Engineer: The target is a bacterial plasmid stabilization protein: MNYAFHPEALQEYLDGVSWYAHISPRVAEAFILDAEGAIERILTHPRAWPVLEDDVRRCLLKRFPFAIYYCIEDAAITLYAVMHTSRRPGYWRSRTE

The starting nanobody is: QVQLVESVGGLVQPGDSLRLSCAASGPRFPVLGMAWFRQVPGKEREFVSHINFQDSANYADSVEGRFTISRDSAKRTVYLQMNTLAPEDTAAYYCAAGKDVVGPVTRPEDVDSWGQGTLVTVSS

The predicted pose of the binder on its target:
Amino acid sequence: MNYAFHPEALQEYLDGVSWYAHISPRVAEAFILDAEGAIERILTHPRAWPVLEDDVRRCLLKRFPFAIYYCIEDAAITLYAVMHTSRRPGYWRSRTE
Amino acid sequence: QVQLVESVGGLVQPGDSLRLSCAASGPRFPVLGMAWFRQVPGKEREFVSHINFQDSANYADSVEGRFTISRDSAKRTVYLQMNTLAPEDTAAYYCAAGKDVVGPVTRPEDVDSWGQGTLVTVSS
Repeated sequence: MNYAFHPEALQEYLDGVSWYAHISPRVAEAFILDAEGAIERILTHPRAWPVLEDDVRRCLLKRFPFAIYYCIEDAAITLYAVMHTSRRPGYWRSRTE
Repeated sequence: QVQLVESVGGLVQPGDSLRLSCAASGPRFPVLGMAWFRQVPGKEREFVSHINFQDSANYADSVEGRFTISRDSAKRTVYLQMNTLAPEDTAAYYCAAGKDVVGPVTRPEDVDSWGQGTLVTVSS
């Protein structure tokens, strides 16, 4: 199953990588591995997480305080947000339009 | 596990331009540092250009002002625009992906994955 980042979700992911890279390259690498693991779980079991609203689902990272928000559209998955869990959900809602 | 495939190079005349592309596969492309290196037979691979995930670019002195590196995240592709080519630019050109997310990719030991290489010949 294929996936793509919404442009703003990609920027959020890259911003997270940059933030952890300021701590150390090793921490940034761990964040990337955690995000890749979450994406792999989404691709392998796309319906394993419940729909929250408007067909959007959420997968939490295992080690870092982030969540990936996504939708399933036929044969593809769109990642709409890579969100720090301290933020209020919903700011990404316009991205699904 | 990034796989890198360069476009076909070519034979050109001095003063010509040529654009190389490098298609990258794998989930890590958005965060990778990417680079171009070149090699003349009998010599070590030498740095040409590097671009990081934030689109910050560096160039070897010998190509600065003539070559431009860029990337297209949607197409998962890195480009090298080579202008004002000279016979000294004749080499095998290699696309490269770095070991570290944030570190520069300016030496062969910084590279995790190499493309197969593509020959660019500038006639003398």

Where do they meet?

Analyst: Mostly on the target's helices, where hydrophobic L10, Y13, V17 and I32 lie near acidic E29 and E36, with strand residues Y3 and F5 alongside. Numbering runs sequentially along each chain, without an antibody scheme. All structures and binding effects here are computed, not measured.

Engineer: The first round is D55->G in the binder's CDR2, where the aspartate has no steady target contact.

Analyst: It is predicted to stabilize the complex and becomes the reference, our best design so far. Glycine makes no steady contact either, so the contacts don't explain the gain.

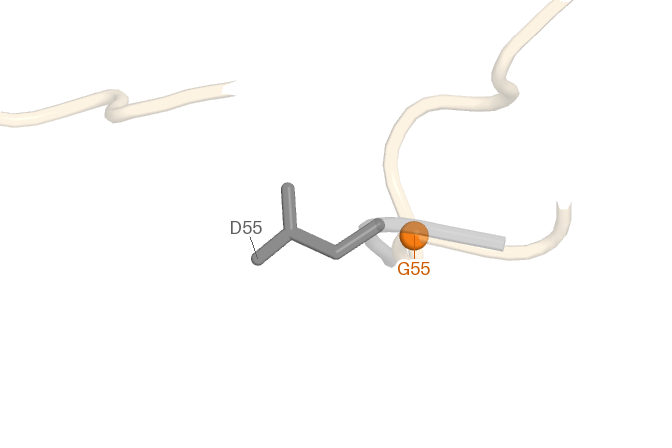
D55->G, with no target residue near enough to draw; close-ups show old side chains in gray, new ones in orange and target residues in blue. Only one of the repeated predictions is pictured each time, with dashes for its possible hydrogen bonds; the text goes by what most predictions agree on, which may be fewer bonds.

Engineer: What about R28->N in CDR1? The arginine forms salt bridges with target E29 and E36 and lies against I32.

Analyst: That is predicted to destabilize the complex. No reliable pose emerges, but short, neutral asparagine presumably cannot replace those charge pairs.

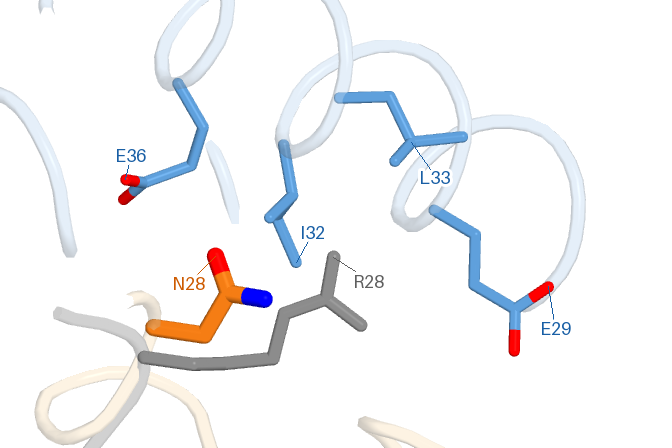
R28->N beside target E29, I32 and E36.

Engineer: Next come R28->S, G55->D and CDR3's G103->K. Of the old residues, only R28 steadily touches the target.

Analyst: Together they are predicted to destabilize the complex greatly, and the pose is uncertain. They remove the arginine and undo the earlier gain, but this round cannot apportion blame.

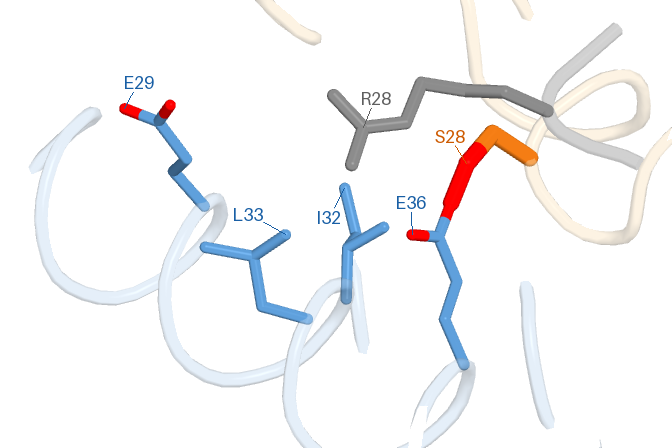
R28->S beside target E29, I32 and E36.

Engineer: And F53->L in CDR2, where the ring rests on target V17 and S18?

Analyst: The prediction is a destabilized complex, with no dependable pose. Leucine is still hydrophobic, but may cover this helix surface less well than a flat ring.

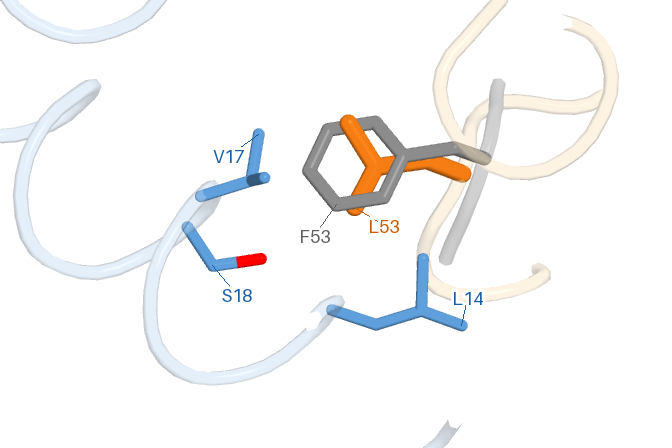
F53->L beside target L14, V17 and S18.

Engineer: Take P27->D, R28->Y and P30->G, all in CDR1. P27 grazes target Y3, R28 pairs with the glutamates, and P30 sits on L10.

Analyst: Strong destabilization is predicted, and the binder cannot be placed reliably. Losing the prolines could loosen the loop, while the shift toward negative charge may suit the acidic patch poorly.

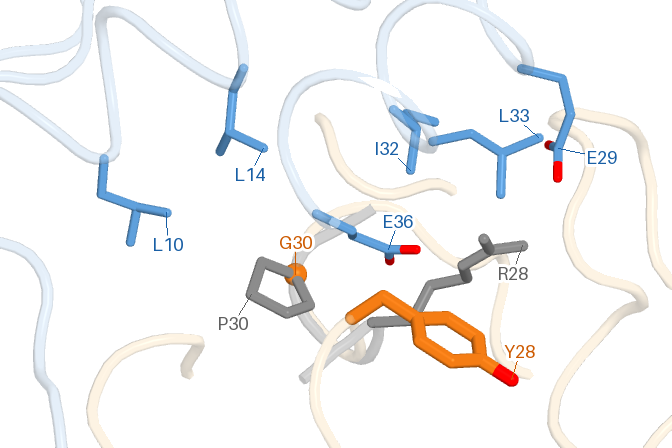
R28->Y and P30->G, laid onto the earlier pose, near target L10, E29 and E36.

Engineer: What does R28->T do alone, in place of the arginine bridging E29 and E36?

Analyst: It is predicted to destabilize the complex sharply. The pose is unresolved, though threonine has neither arginine's reach nor its charge.

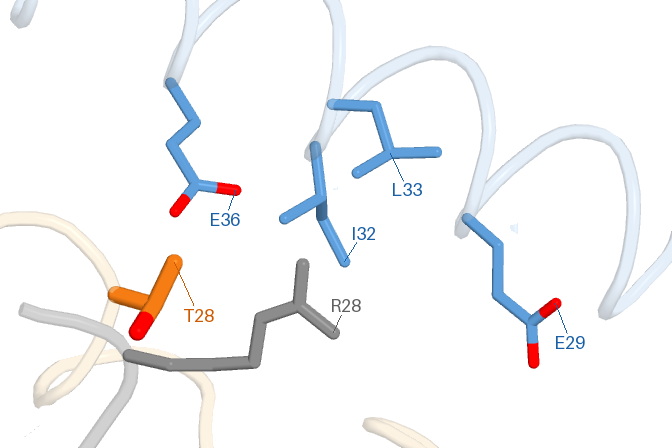
R28->T beside target E29, I32 and E36.

Engineer: And R28->S alone, at that same acidic patch?

Analyst: It too is predicted to destabilize the complex, with no trustworthy pose, probably for the same reason. The loss is smaller than in the third round, suggesting that G55->D, G103->K or both add a cost there.

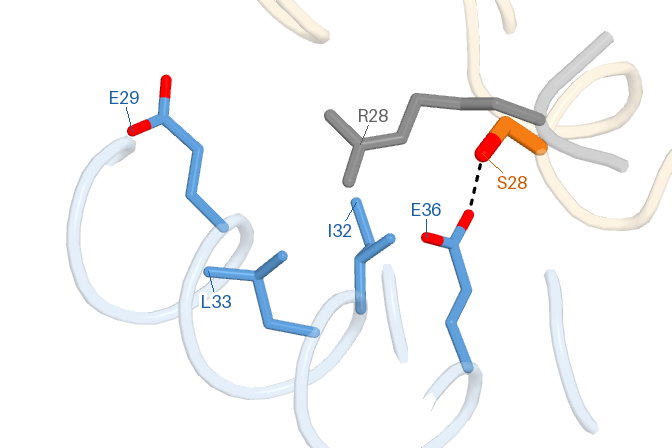
R28->S as a single substitution, beside target E29, I32 and E36.

Engineer: Now R28->K, P30->R and F53->L, changing the residues that meet the glutamates, L10, and V17 and S18, respectively.

Analyst: The set is predicted to destabilize the complex severely and leaves the pose unclear. Lysine keeps the charge, but cannot be judged here: F53->L is already unfavorable, and P30->R may put a charge against hydrophobic L10.

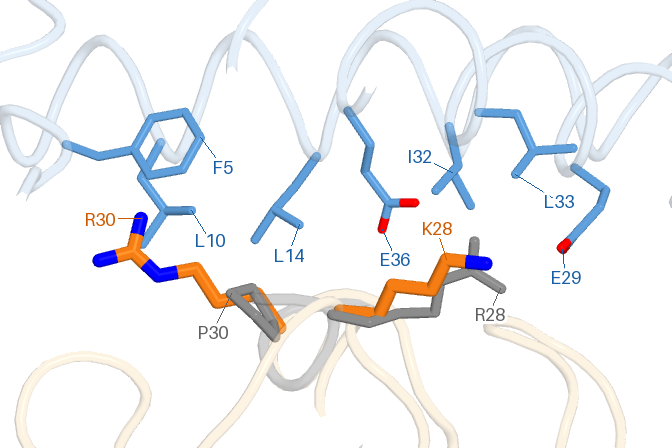
R28->K and P30->R, laid onto the earlier pose, near target L10, E29 and E36.

Engineer: Suppose R28->T comes with K99->R and V102->F in CDR3. R28 holds its salt bridges, K99 has no steady partner, and V102 touches target P25.

Analyst: This is predicted to destabilize the complex, though less than R28->T alone. The CDR3 substitutions may compensate in part, but without a credible pose, how is unclear.

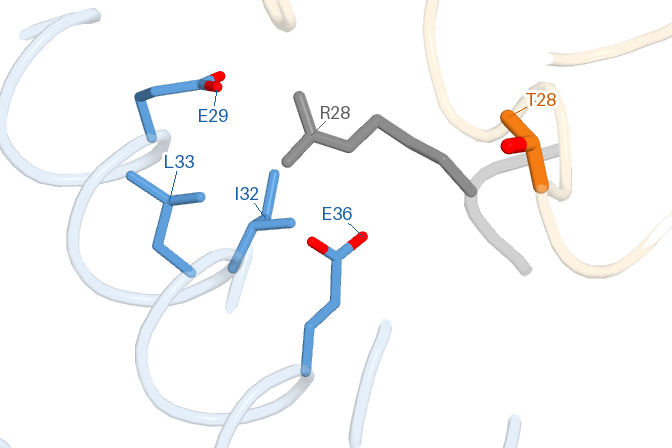
R28->T, laid onto the earlier pose, beside target E29, I32 and E36.

Engineer: How about V101->N in CDR3, where valine leans on target I32?

Analyst: A large destabilization is predicted, with no settled pose. A polar amide is probably a poor partner for this hydrophobic spot.

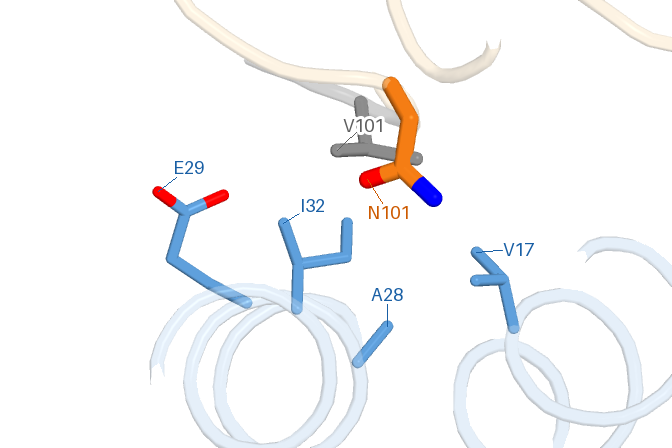
V101->N, laid onto the earlier pose, near target V17, A28 and I32.

Engineer: Then F53->Y, on the ring that covers V17 and S18?

Analyst: Tyrosine is predicted to stabilize the complex and joins G55 in the reference. It keeps the packing and adds a hydrogen bond to the backbone of target S18, the likely source of the gain.

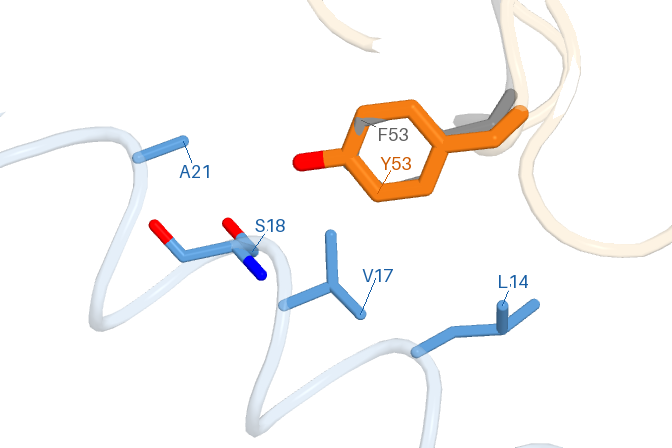
F53->Y beside target V17, S18 and A21.

Engineer: What of R28->H, replacing the partner of E29 and E36?

Analyst: Histidine is predicted to destabilize the complex heavily. No firm pose results, but being shorter and mostly uncharged at neutral pH, it probably pairs poorly with the glutamates.

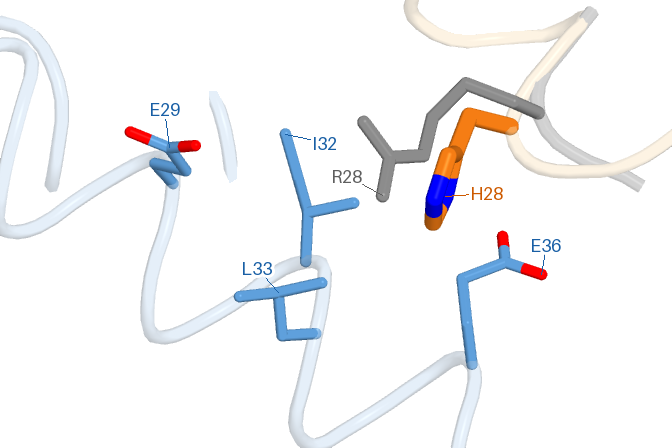
R28->H beside target E29, I32 and E36.

Engineer: And Y53->E? The tyrosine packs against V17 and S18 and bonds to the S18 backbone.

Analyst: The complex is predicted to be greatly destabilized, its pose undetermined. Glutamate gives up the ring and likely brings a charge against hydrophobic V17.

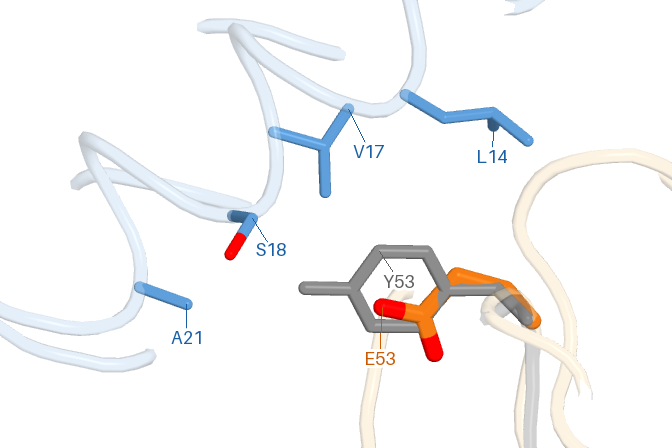
Y53->E, laid onto the earlier pose, beside target L14, V17 and S18.

Engineer: Consider V101->W, again at the contact with target I32.

Analyst: It is predicted to destabilize the complex. Tryptophan reaches target A21, P25, A28 and I32 and hydrogen bonds to E29, yet binder Y53 stops packing on S18 and V102 leaves P25. Its bulk seems to displace its neighbors.

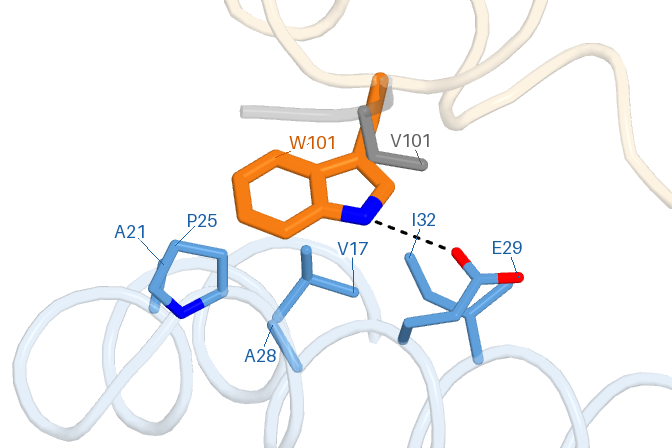
V101->W among target A21, P25, A28, E29 and I32.

Engineer: What about R28->G, Y53->L and V102->A, whose old residues meet the glutamates, V17 and S18, and P25?

Analyst: They are predicted to destabilize the complex markedly, with no convincing pose. Side chains shrink in every loop, plausibly costing both charge pairing and packing.

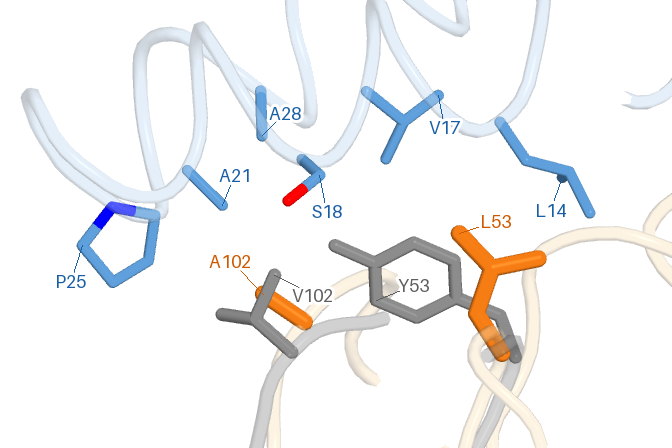
Y53->L and V102->A, laid onto the earlier pose, near target V17, S18 and P25.

Engineer: Now P27->I, K99->R and CDR3's D112->E. P27 just brushes target Y3 and E36, and the others have no steady contact.

Analyst: This combination is predicted to stabilize the complex strongly and becomes the reference. I27 packs against target Y3, E36 and E40, R99 forms a salt bridge with E29, and E112 has no steady contact. Binder V101 shifts from I32 to A28, V102 leaves P25, and Y53 trades packing on S18 for a hydrogen bond to it. The longer reach of I27 and R99 may explain the gain, but no substitution is isolated.

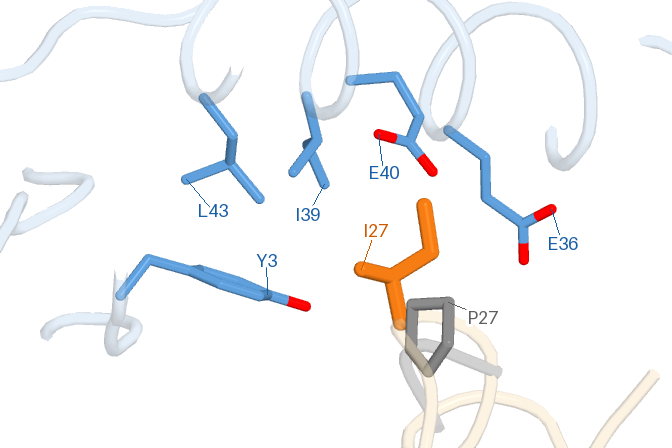
P27->I beside target Y3, E36 and E40.

Engineer: And I27->Y, where isoleucine rests on Y3, E36 and E40?

Analyst: That is predicted to destabilize the complex greatly. Tyrosine contacts target Y3, E36 and I39, and its backbone hydrogen bonds to Y3, but the E40 contact goes. Binder V101 regains I32 while Y53 loses L14. The larger ring may nudge the whole binder into a poorer fit.

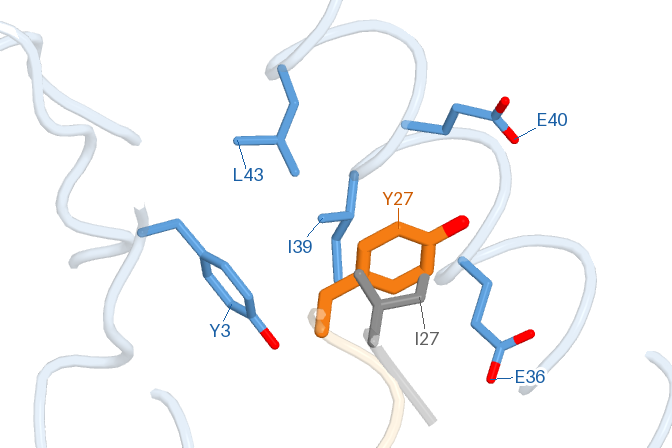
I27->Y beside target Y3, E36, I39 and E40.

Engineer: Which design is best overall?

Analyst: The one carrying P27->I, F53->Y, D55->G, K99->R and D112->E. It is predicted to form a far more stable complex than the start, with moderate confidence in the interface. Its sequence is: QVQLVESVGGLVQPGDSLRLSCAASGIRFPVLGMAWFRQVPGKEREFVSHINYQGSANYADSVEGRFTISRDSAKRTVYLQMNTLAPEDTAAYYCAAGRDVVGPVTRPEDVESWGQGTLVTVSS

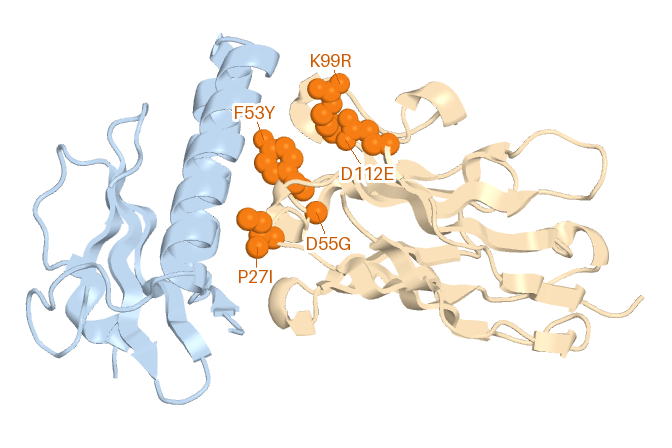
The final complex, with the target pale blue, the binder pale orange and side chains that differ from the start as orange spheres.

Engineer: So what does this target want from a binder?

Analyst: The predictions favor arginines facing its acidic patch: binder R28 on E36 and R99 on E29. They favor an aromatic ring at 53, preferably tyrosine, to cover target L14 and V17 and hydrogen bond to S18. Compact hydrophobic residues suit the other packing sites: binder I27 at Y3, P30 at L10, V31 at Y13 and I32, and V101 at A28. Binder Q54 and framework R76 add hydrogen bonds to S18 and the Y3 backbone, and glycine is preferred to aspartate at 55.

They disfavor short, neutral residues at 28, leucine or glutamate at 53, asparagine at 101, and bulky rings at 27 or 101, even when those rings make new contacts.